User: The target is the molybdopterin synthase sulfur carrier subunit from a Euryarchaeota archaeon.

Target sequence: MAEQNARVSVSVVAFGPLKDEIAQNQIVILDNNSTIEHLIRILKIEKWLDQGLTVALNGNRCELSSMLEDGDEVALLPPVSGG

Starting antibody Fv, numbered sequentially along each chain: VH: EVQLQESGPSLVKPSQTLSLTCSVTGDSVSRHLRSWIRKFPGNKLEYMGYIQLMGLTYYHPSLKSRISITRDTSKNQYYLQLNSVTTEDTATYYCARFPHDYWGQGTSVTVSS VL: DIVLTQSPATLSVTPGDSVSLSCRASQSVDYQLHWYQQKSHESPRLLIKYADERVSGIPSRFSGSGSGTDFTLSINSVETEDFGMYFCQQFYGAPFTFGGGTKLEIK

Every structure and binding effect discussed here is a computed prediction, not a measurement.

The first trial is heavy-chain Y58R+F98D. Tyr58 grazes target Asn25, and Phe98 packs against target Ser9, Ile27 and Gly71. Is the variant predicted to bind more tightly than the starting design?

Expert: No, less tightly, and no reliable pose emerges. Placing a charge against target Ile27 probably costs hydrophobic packing, though Arg58 may share the blame.

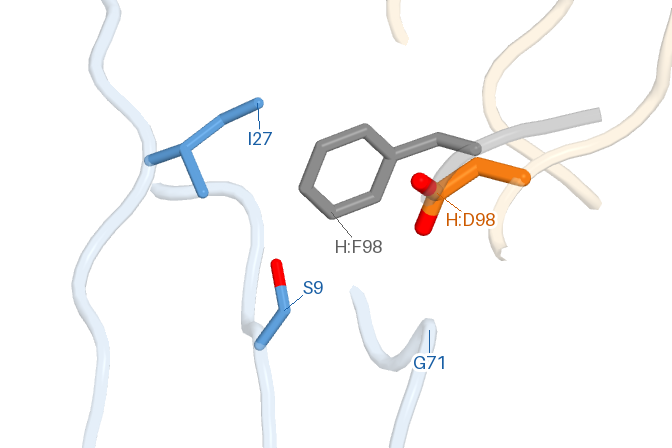
Heavy-chain F98D near target Ser9, Ile27 and Gly71, with the old side chain gray, the new one orange and target residues blue. Dashes in these pictures mark polar contacts in a single prediction; only those that persist from model to model count as bonds in the text.

User: Next is light-chain Q32N+Y50V. Both original residues touch target Ile29; Tyr50 also contacts target Arg7 and hydrogen-bonds to Ser9. Is the predicted effect on affinity positive, negative or null?

Expert: Positive, making this the best design so far. Both new residues still touch target Ile29. Val50 keeps target Arg7 but gives up Ser9, while heavy-chain Phe98 reaches target Val10. Smaller side chains may let the surfaces settle closer.

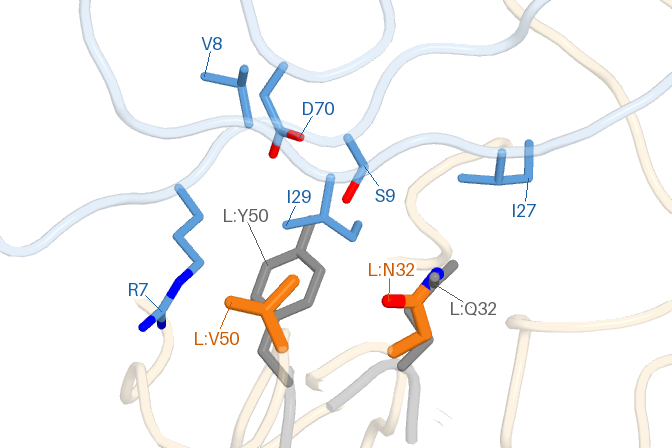
Light-chain Q32N+Y50V near target Arg7, Ser9 and Ile29.

User: Heavy-chain Tyr50 skims target Asn25 and Gln26, and light-chain Asn32 rests on target Ile29. Is heavy-chain Y50F + light-chain N32L a predicted gain, loss or neutral change?

Expert: A loss, with no dependable pose. Both substitutions remove polar groups, which may matter here, but their effects cannot be separated.

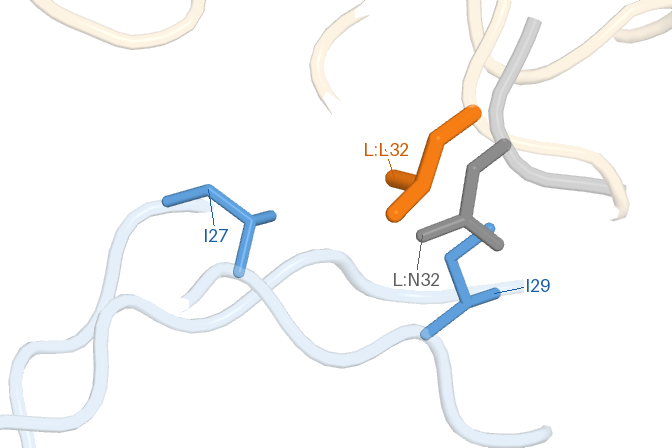
Light-chain N32L near target Ile27 and Ile29.

User: Heavy-chain Leu56 touches target Val13, and heavy-chain Pro99 touches target Asp70. True or false: with L56M+P99K, predicted binding falls below the best design so far.

Expert: True. Met56 adds target Phe15 and Lys99 forms a salt bridge with target Asp70, but heavy-chain Phe98 loses target Val10. Removing proline may loosen that loop.

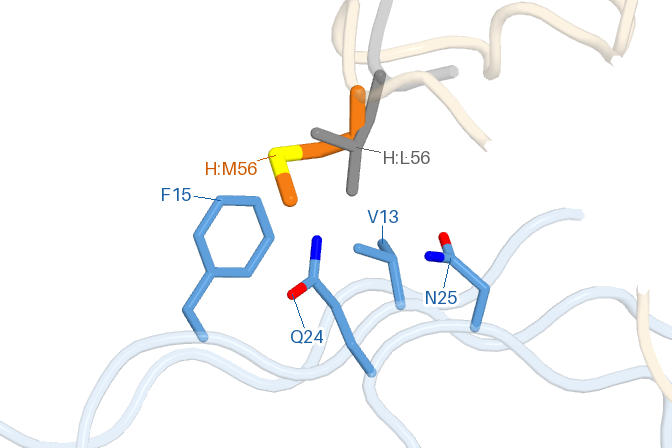
Heavy-chain L56M near target Val13 and Phe15.

User: Heavy-chain Leu53 packs on target Asn58 and Glu73, hydrogen-bonding to the latter through backbone. Light-chain Glu53 lies along target Asn5 and Ala6 and salt-bridges Arg7. Would heavy-chain L53Y + light-chain E53W be expected to mature affinity?

Expert: No, it erodes predicted affinity sharply and leaves no credible pose. One or both aromatic side chains may be too bulky.

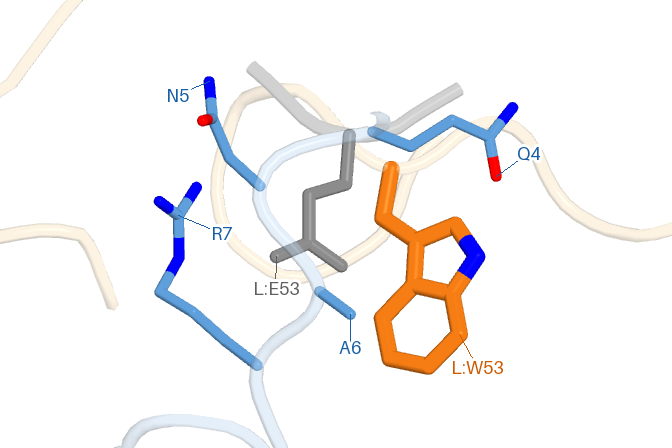
Light-chain E53W near target Asn5, Ala6 and Arg7.

User: Heavy-chain Gln52 hydrogen-bonds to target Asn25 and packs on Glu73, while light-chain Asn32 meets target Ile29. Does heavy-chain Q52T + light-chain N32F tighten modelled binding?

Expert: No, it is far weaker, and the pose is uncertain. Threonine may be too short to span its site, or phenylalanine may crowd target Ile29.

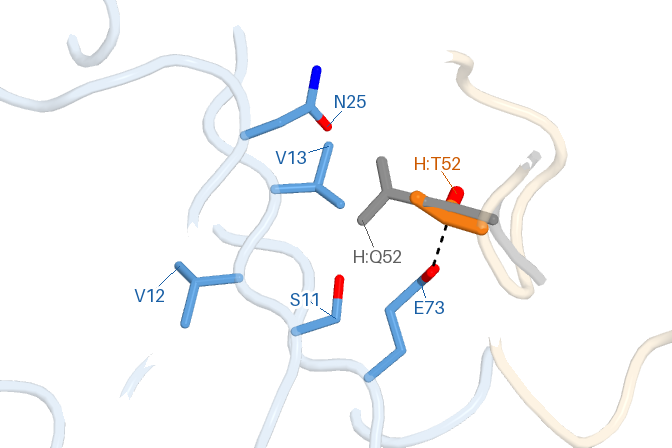
Heavy-chain Q52T near target Val13, Asn25 and Glu73.

User: Light-chain Tyr31 leans on target Arg7. What is the predicted effect of Y31H?

Expert: Null. His31 only brushes target Arg7 and Ile29, so the tyrosine's contact seems dispensable.

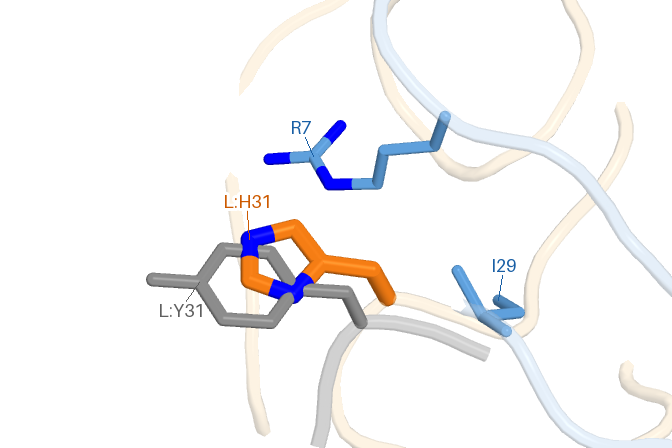
Light-chain Y31H near target Arg7 and Ile29.

User: Heavy-chain Q52L replaces the glutamine that bonds to target Asn25 and touches Glu73. Gain, loss or neutral for predicted binding?

Expert: Gain, and it becomes the best design so far. Leu52 packs against both residues. Heavy-chain Tyr50 takes over the hydrogen bond to target Asn25, and heavy-chain Arg31 salt-bridges target Asp72. Leucine likely fills the space without having polar atoms to satisfy.

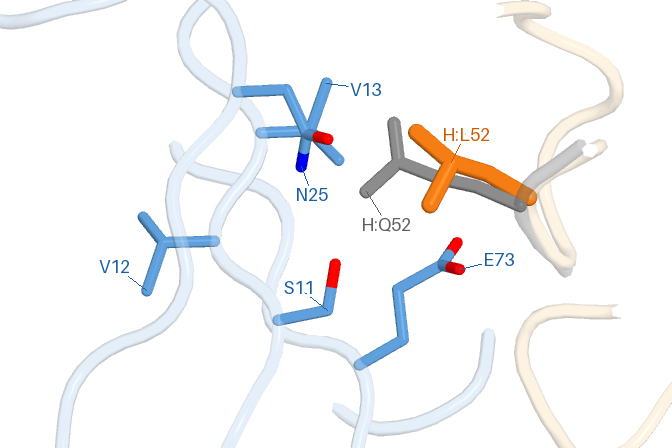
Heavy-chain Q52L near target Val13, Asn25 and Glu73.

User: Heavy-chain Arg31 touches target Asn58 and pairs with Asp72; heavy-chain Phe98 covers target Ser9, Val10, Ile27 and Gly71. True or false: R31Q+F98L weakens predicted binding.

Expert: True. The pose shifts, leaving Gln31 barely reaching target Asp70 and Leu98 barely reaching target Ser9. Losing the charge pair, the broad ring or both probably unseats the binder.

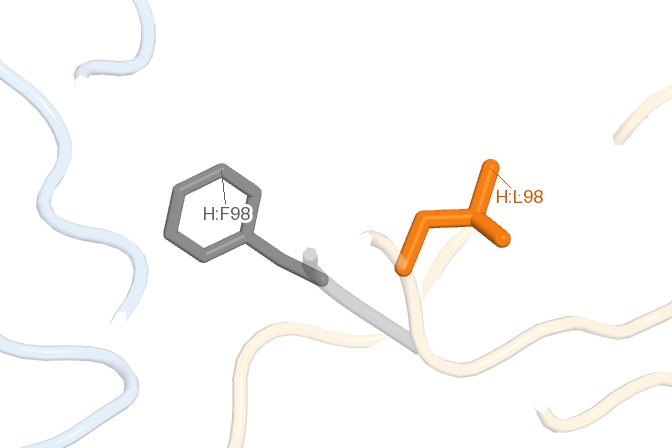
Heavy-chain F98L, with the old binder overlaid on the new pose and no target residue close enough to draw.

User: Heavy-chain Leu56 now touches target Gln24, and light-chain Asn32 still touches target Ile29. Is heavy-chain L56Q + light-chain N32M predicted to mature affinity?

Expert: No, it erodes it. Gln56 meets target Val13 and Phe15, and Met32 adds target Ile27. However, heavy-chain Arg31 and Tyr50 lose their bonds to target Asp72 and Asn25, which may outweigh the added packing.

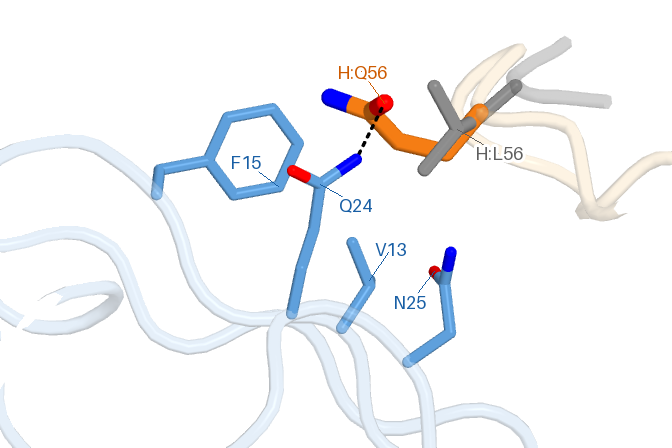
Heavy-chain L56Q near target Val13, Phe15 and Gln24.

User: Heavy-chain Leu52 sits against target Asn25 and Glu73, and light-chain framework Lys49 salt-bridges target Asp70. Is heavy-chain L52V + light-chain K49E expected to bind more tightly?

Expert: No, less tightly, in a shifted pose. Val52 retains only target Glu73, and Glu49 has no stable contact. Repulsion from target Asp70 and valine's shorter reach are both plausible causes.

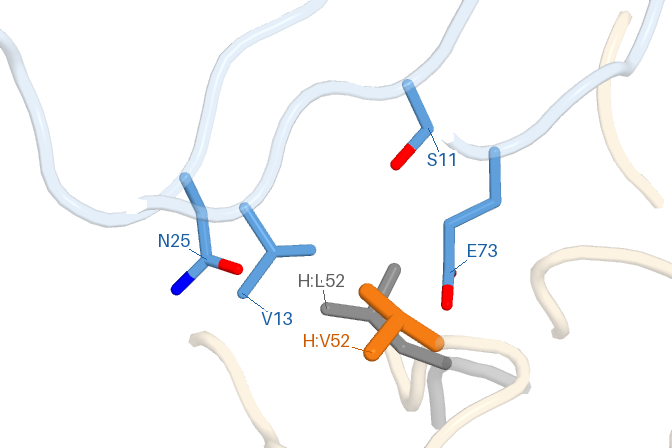
Heavy-chain L52V near target Asn25 and Glu73.

User: Heavy-chain His100 makes no lasting target contact. Is the computed effect of H100F positive, negative or null?

Expert: Null. Phe100 makes none either, so the position appears to lie outside the interface.

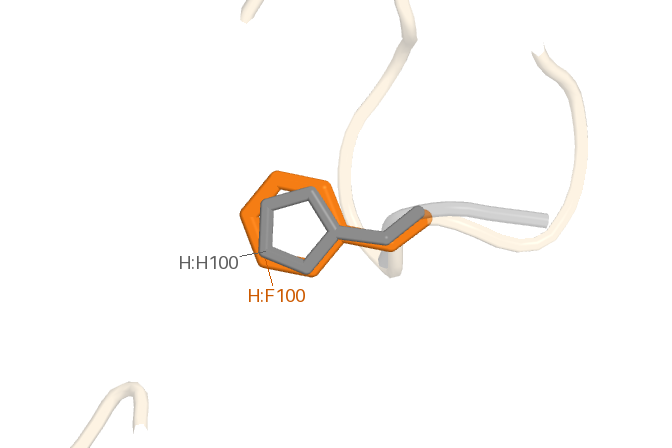
Heavy-chain H100F, with no target residue near enough to draw.

User: Heavy-chain Met54 packs on target Phe15 and makes a backbone hydrogen bond to Glu73; light-chain Ala94 has no steady contact. How would you label predicted binding for heavy-chain M54V + light-chain A94I?

Expert: A large gain, now the best design so far. Val54 keeps both contacts and adds target Val13, which heavy-chain Leu52 also reaches. Ile94 grazes target Asn25. Compact valine may fit this hydrophobic patch better than flexible methionine, although neither substitution is tried alone.

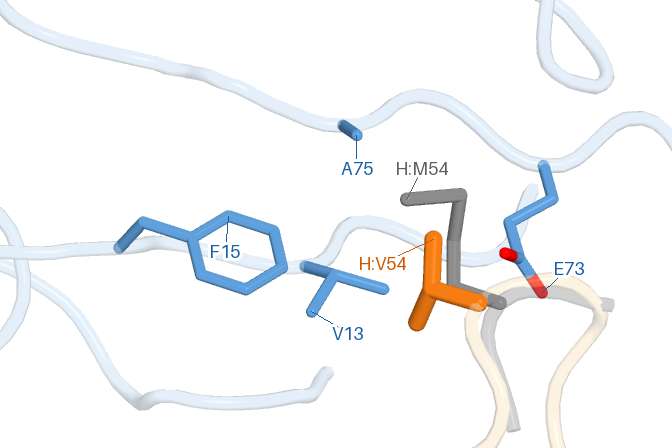
Heavy-chain M54V near target Val13, Phe15 and Glu73.

User: Heavy-chain His32 and Leu33 lightly touch target Gly71 and Ser11, respectively. True or false: with H32Y+L33M, the binder is predicted to bind less well.

Expert: False; it binds better in the prediction and becomes the best design so far. Tyr32 packs on target Gly71, while Met33 has no steady contact. Glycine's exposed backbone may suit the larger ring, though an indirect contribution from Met33 remains possible.

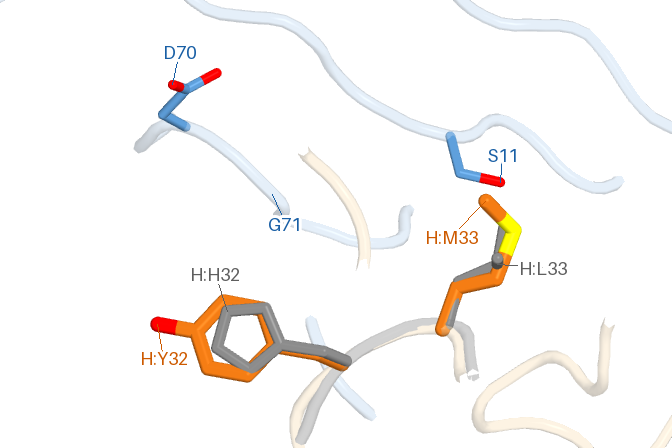
Heavy-chain H32Y+L33M near target Ser11, Asp70 and Gly71.

User: Light-chain Glu53 hydrogen-bonds to the backbone of target Ala6 and Arg7 and salt-bridges Arg7. Would E53Q mature predicted affinity?

Expert: No, it stays flat. Gln53 keeps the bond to target Ala6 but loses Arg7. That salt bridge may be worth little, perhaps because water competes for it.

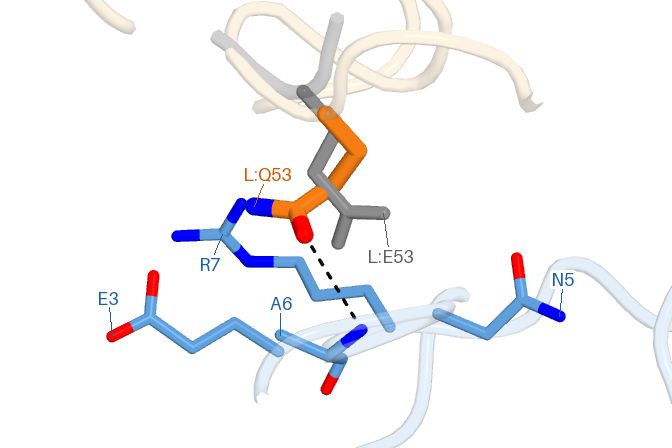
Light-chain E53Q near target Ala6 and Arg7.

User: Light-chain E53V replaces that same glutamate beside target Ala6 and Arg7. Is modelled binding tighter?

Expert: No, about as tight. Val53 only skims target Asn5 and Arg7, while light-chain Tyr31 and Asn32 pick up contacts with target Arg7 and Ile27. The glutamate's polar bonds appear replaceable.

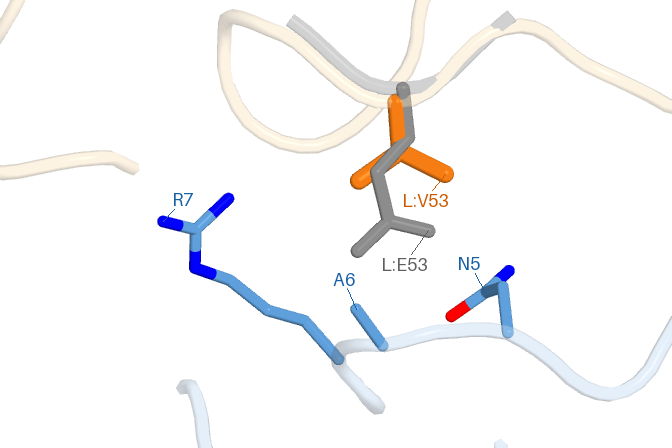
Light-chain E53V near target Asn5, Ala6 and Arg7.

User: Heavy-chain Leu52 contacts target Val13, Asn25 and Glu73. Light-chain Val50 packs on target Ile29 and makes a backbone hydrogen bond to Arg7. What is the predicted effect of heavy-chain L52A + light-chain V50Y?

Expert: Strongly negative. Ala52 hardly reaches target Val13 and Glu73. Tyr50 makes broad contact, including hydrogen bonds to target Ser9 and Asp70, yet heavy-chain Phe98 loses target Val10. Alanine probably leaves a gap, and tyrosine may prop the surfaces apart.

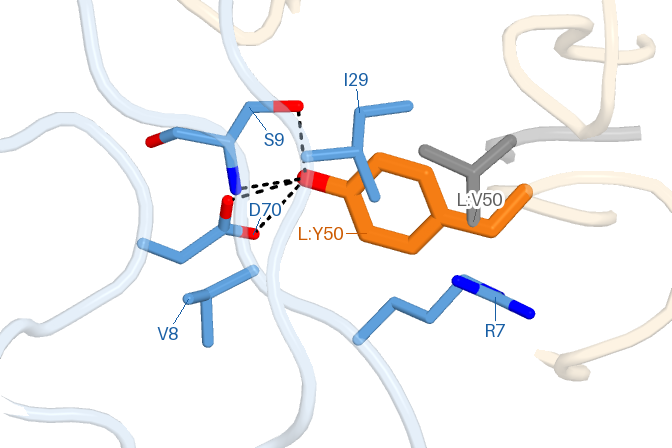
Light-chain V50Y near target Arg7, Ser9, Ile29 and Asp70.

User: Heavy-chain Tyr58 packs on target Asn25, and light-chain Val50 contacts target Arg7 and Ile29. Is heavy-chain Y58N + light-chain V50T a predicted gain, loss or neutral change?

Expert: Neutral, so it is not carried forward. Asn58 hydrogen-bonds to target Asn25, and Thr50 keeps valine's contacts, probably because their shapes are similar.

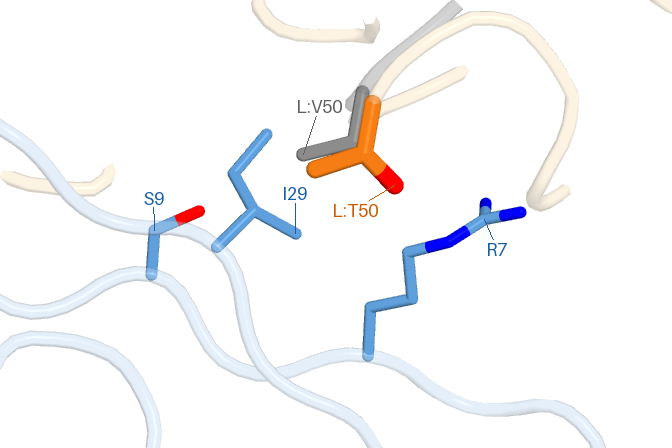
Light-chain V50T near target Arg7, Ser9 and Ile29.

User: Which design is best overall?

Expert: It carries heavy-chain H32Y+L33M+Q52L+M54V and light-chain Q32N+Y50V+A94I. It has a confidently modelled interface and is predicted to bind far better than the starting design.

Its sequence: VH: EVQLQESGPSLVKPSQTLSLTCSVTGDSVSRYMRSWIRKFPGNKLEYMGYILLVGLTYYHPSLKSRISITRDTSKNQYYLQLNSVTTEDTATYYCARFPHDYWGQGTSVTVSS VL: DIVLTQSPATLSVTPGDSVSLSCRASQSVDYNLHWYQQKSHESPRLLIKVADERVSGIPSRFSGSGSGTDFTLSINSVETEDFGMYFCQQFYGIPFTFGGGTKLEIK

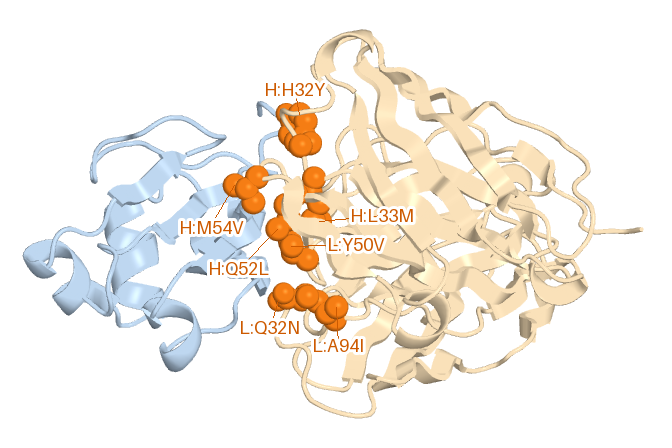
The final complex, with the target pale blue, the binder pale orange and side chains that differ from the start as orange spheres.

User: What does this target want from a binder?

Expert: The predictions favor closely fitted hydrophobic side chains on its strands. In the heavy chain, Leu52 and Val54 cover target Val13 and Phe15, Leu53 lies against target Glu73, Phe98 spans target Ser9, Val10, Ile27 and Gly71, and Tyr32 also meets Gly71. In the light chain, Phe91 and Phe96 pack on target Ile27, while small residues, Asn32 and Val50 or Thr50, suit target Ile29.

They also favor keeping positive charges, heavy-chain Arg31 and light-chain Lys49, opposite target Asp72 and Asp70, and the hydrogen bond from heavy-chain Tyr50 to target Asn25. Light-chain positions 31 and 53 and heavy-chain position 100 tolerate some change.

The changes to avoid, inferred from paired substitutions, are shortening heavy-chain Leu52, replacing heavy-chain Phe98, reversing the charge of light-chain Lys49, and adding bulk at light-chain positions 32 and 50. Extra contacts do not reliably improve predicted binding when they come at the expense of the fit elsewhere.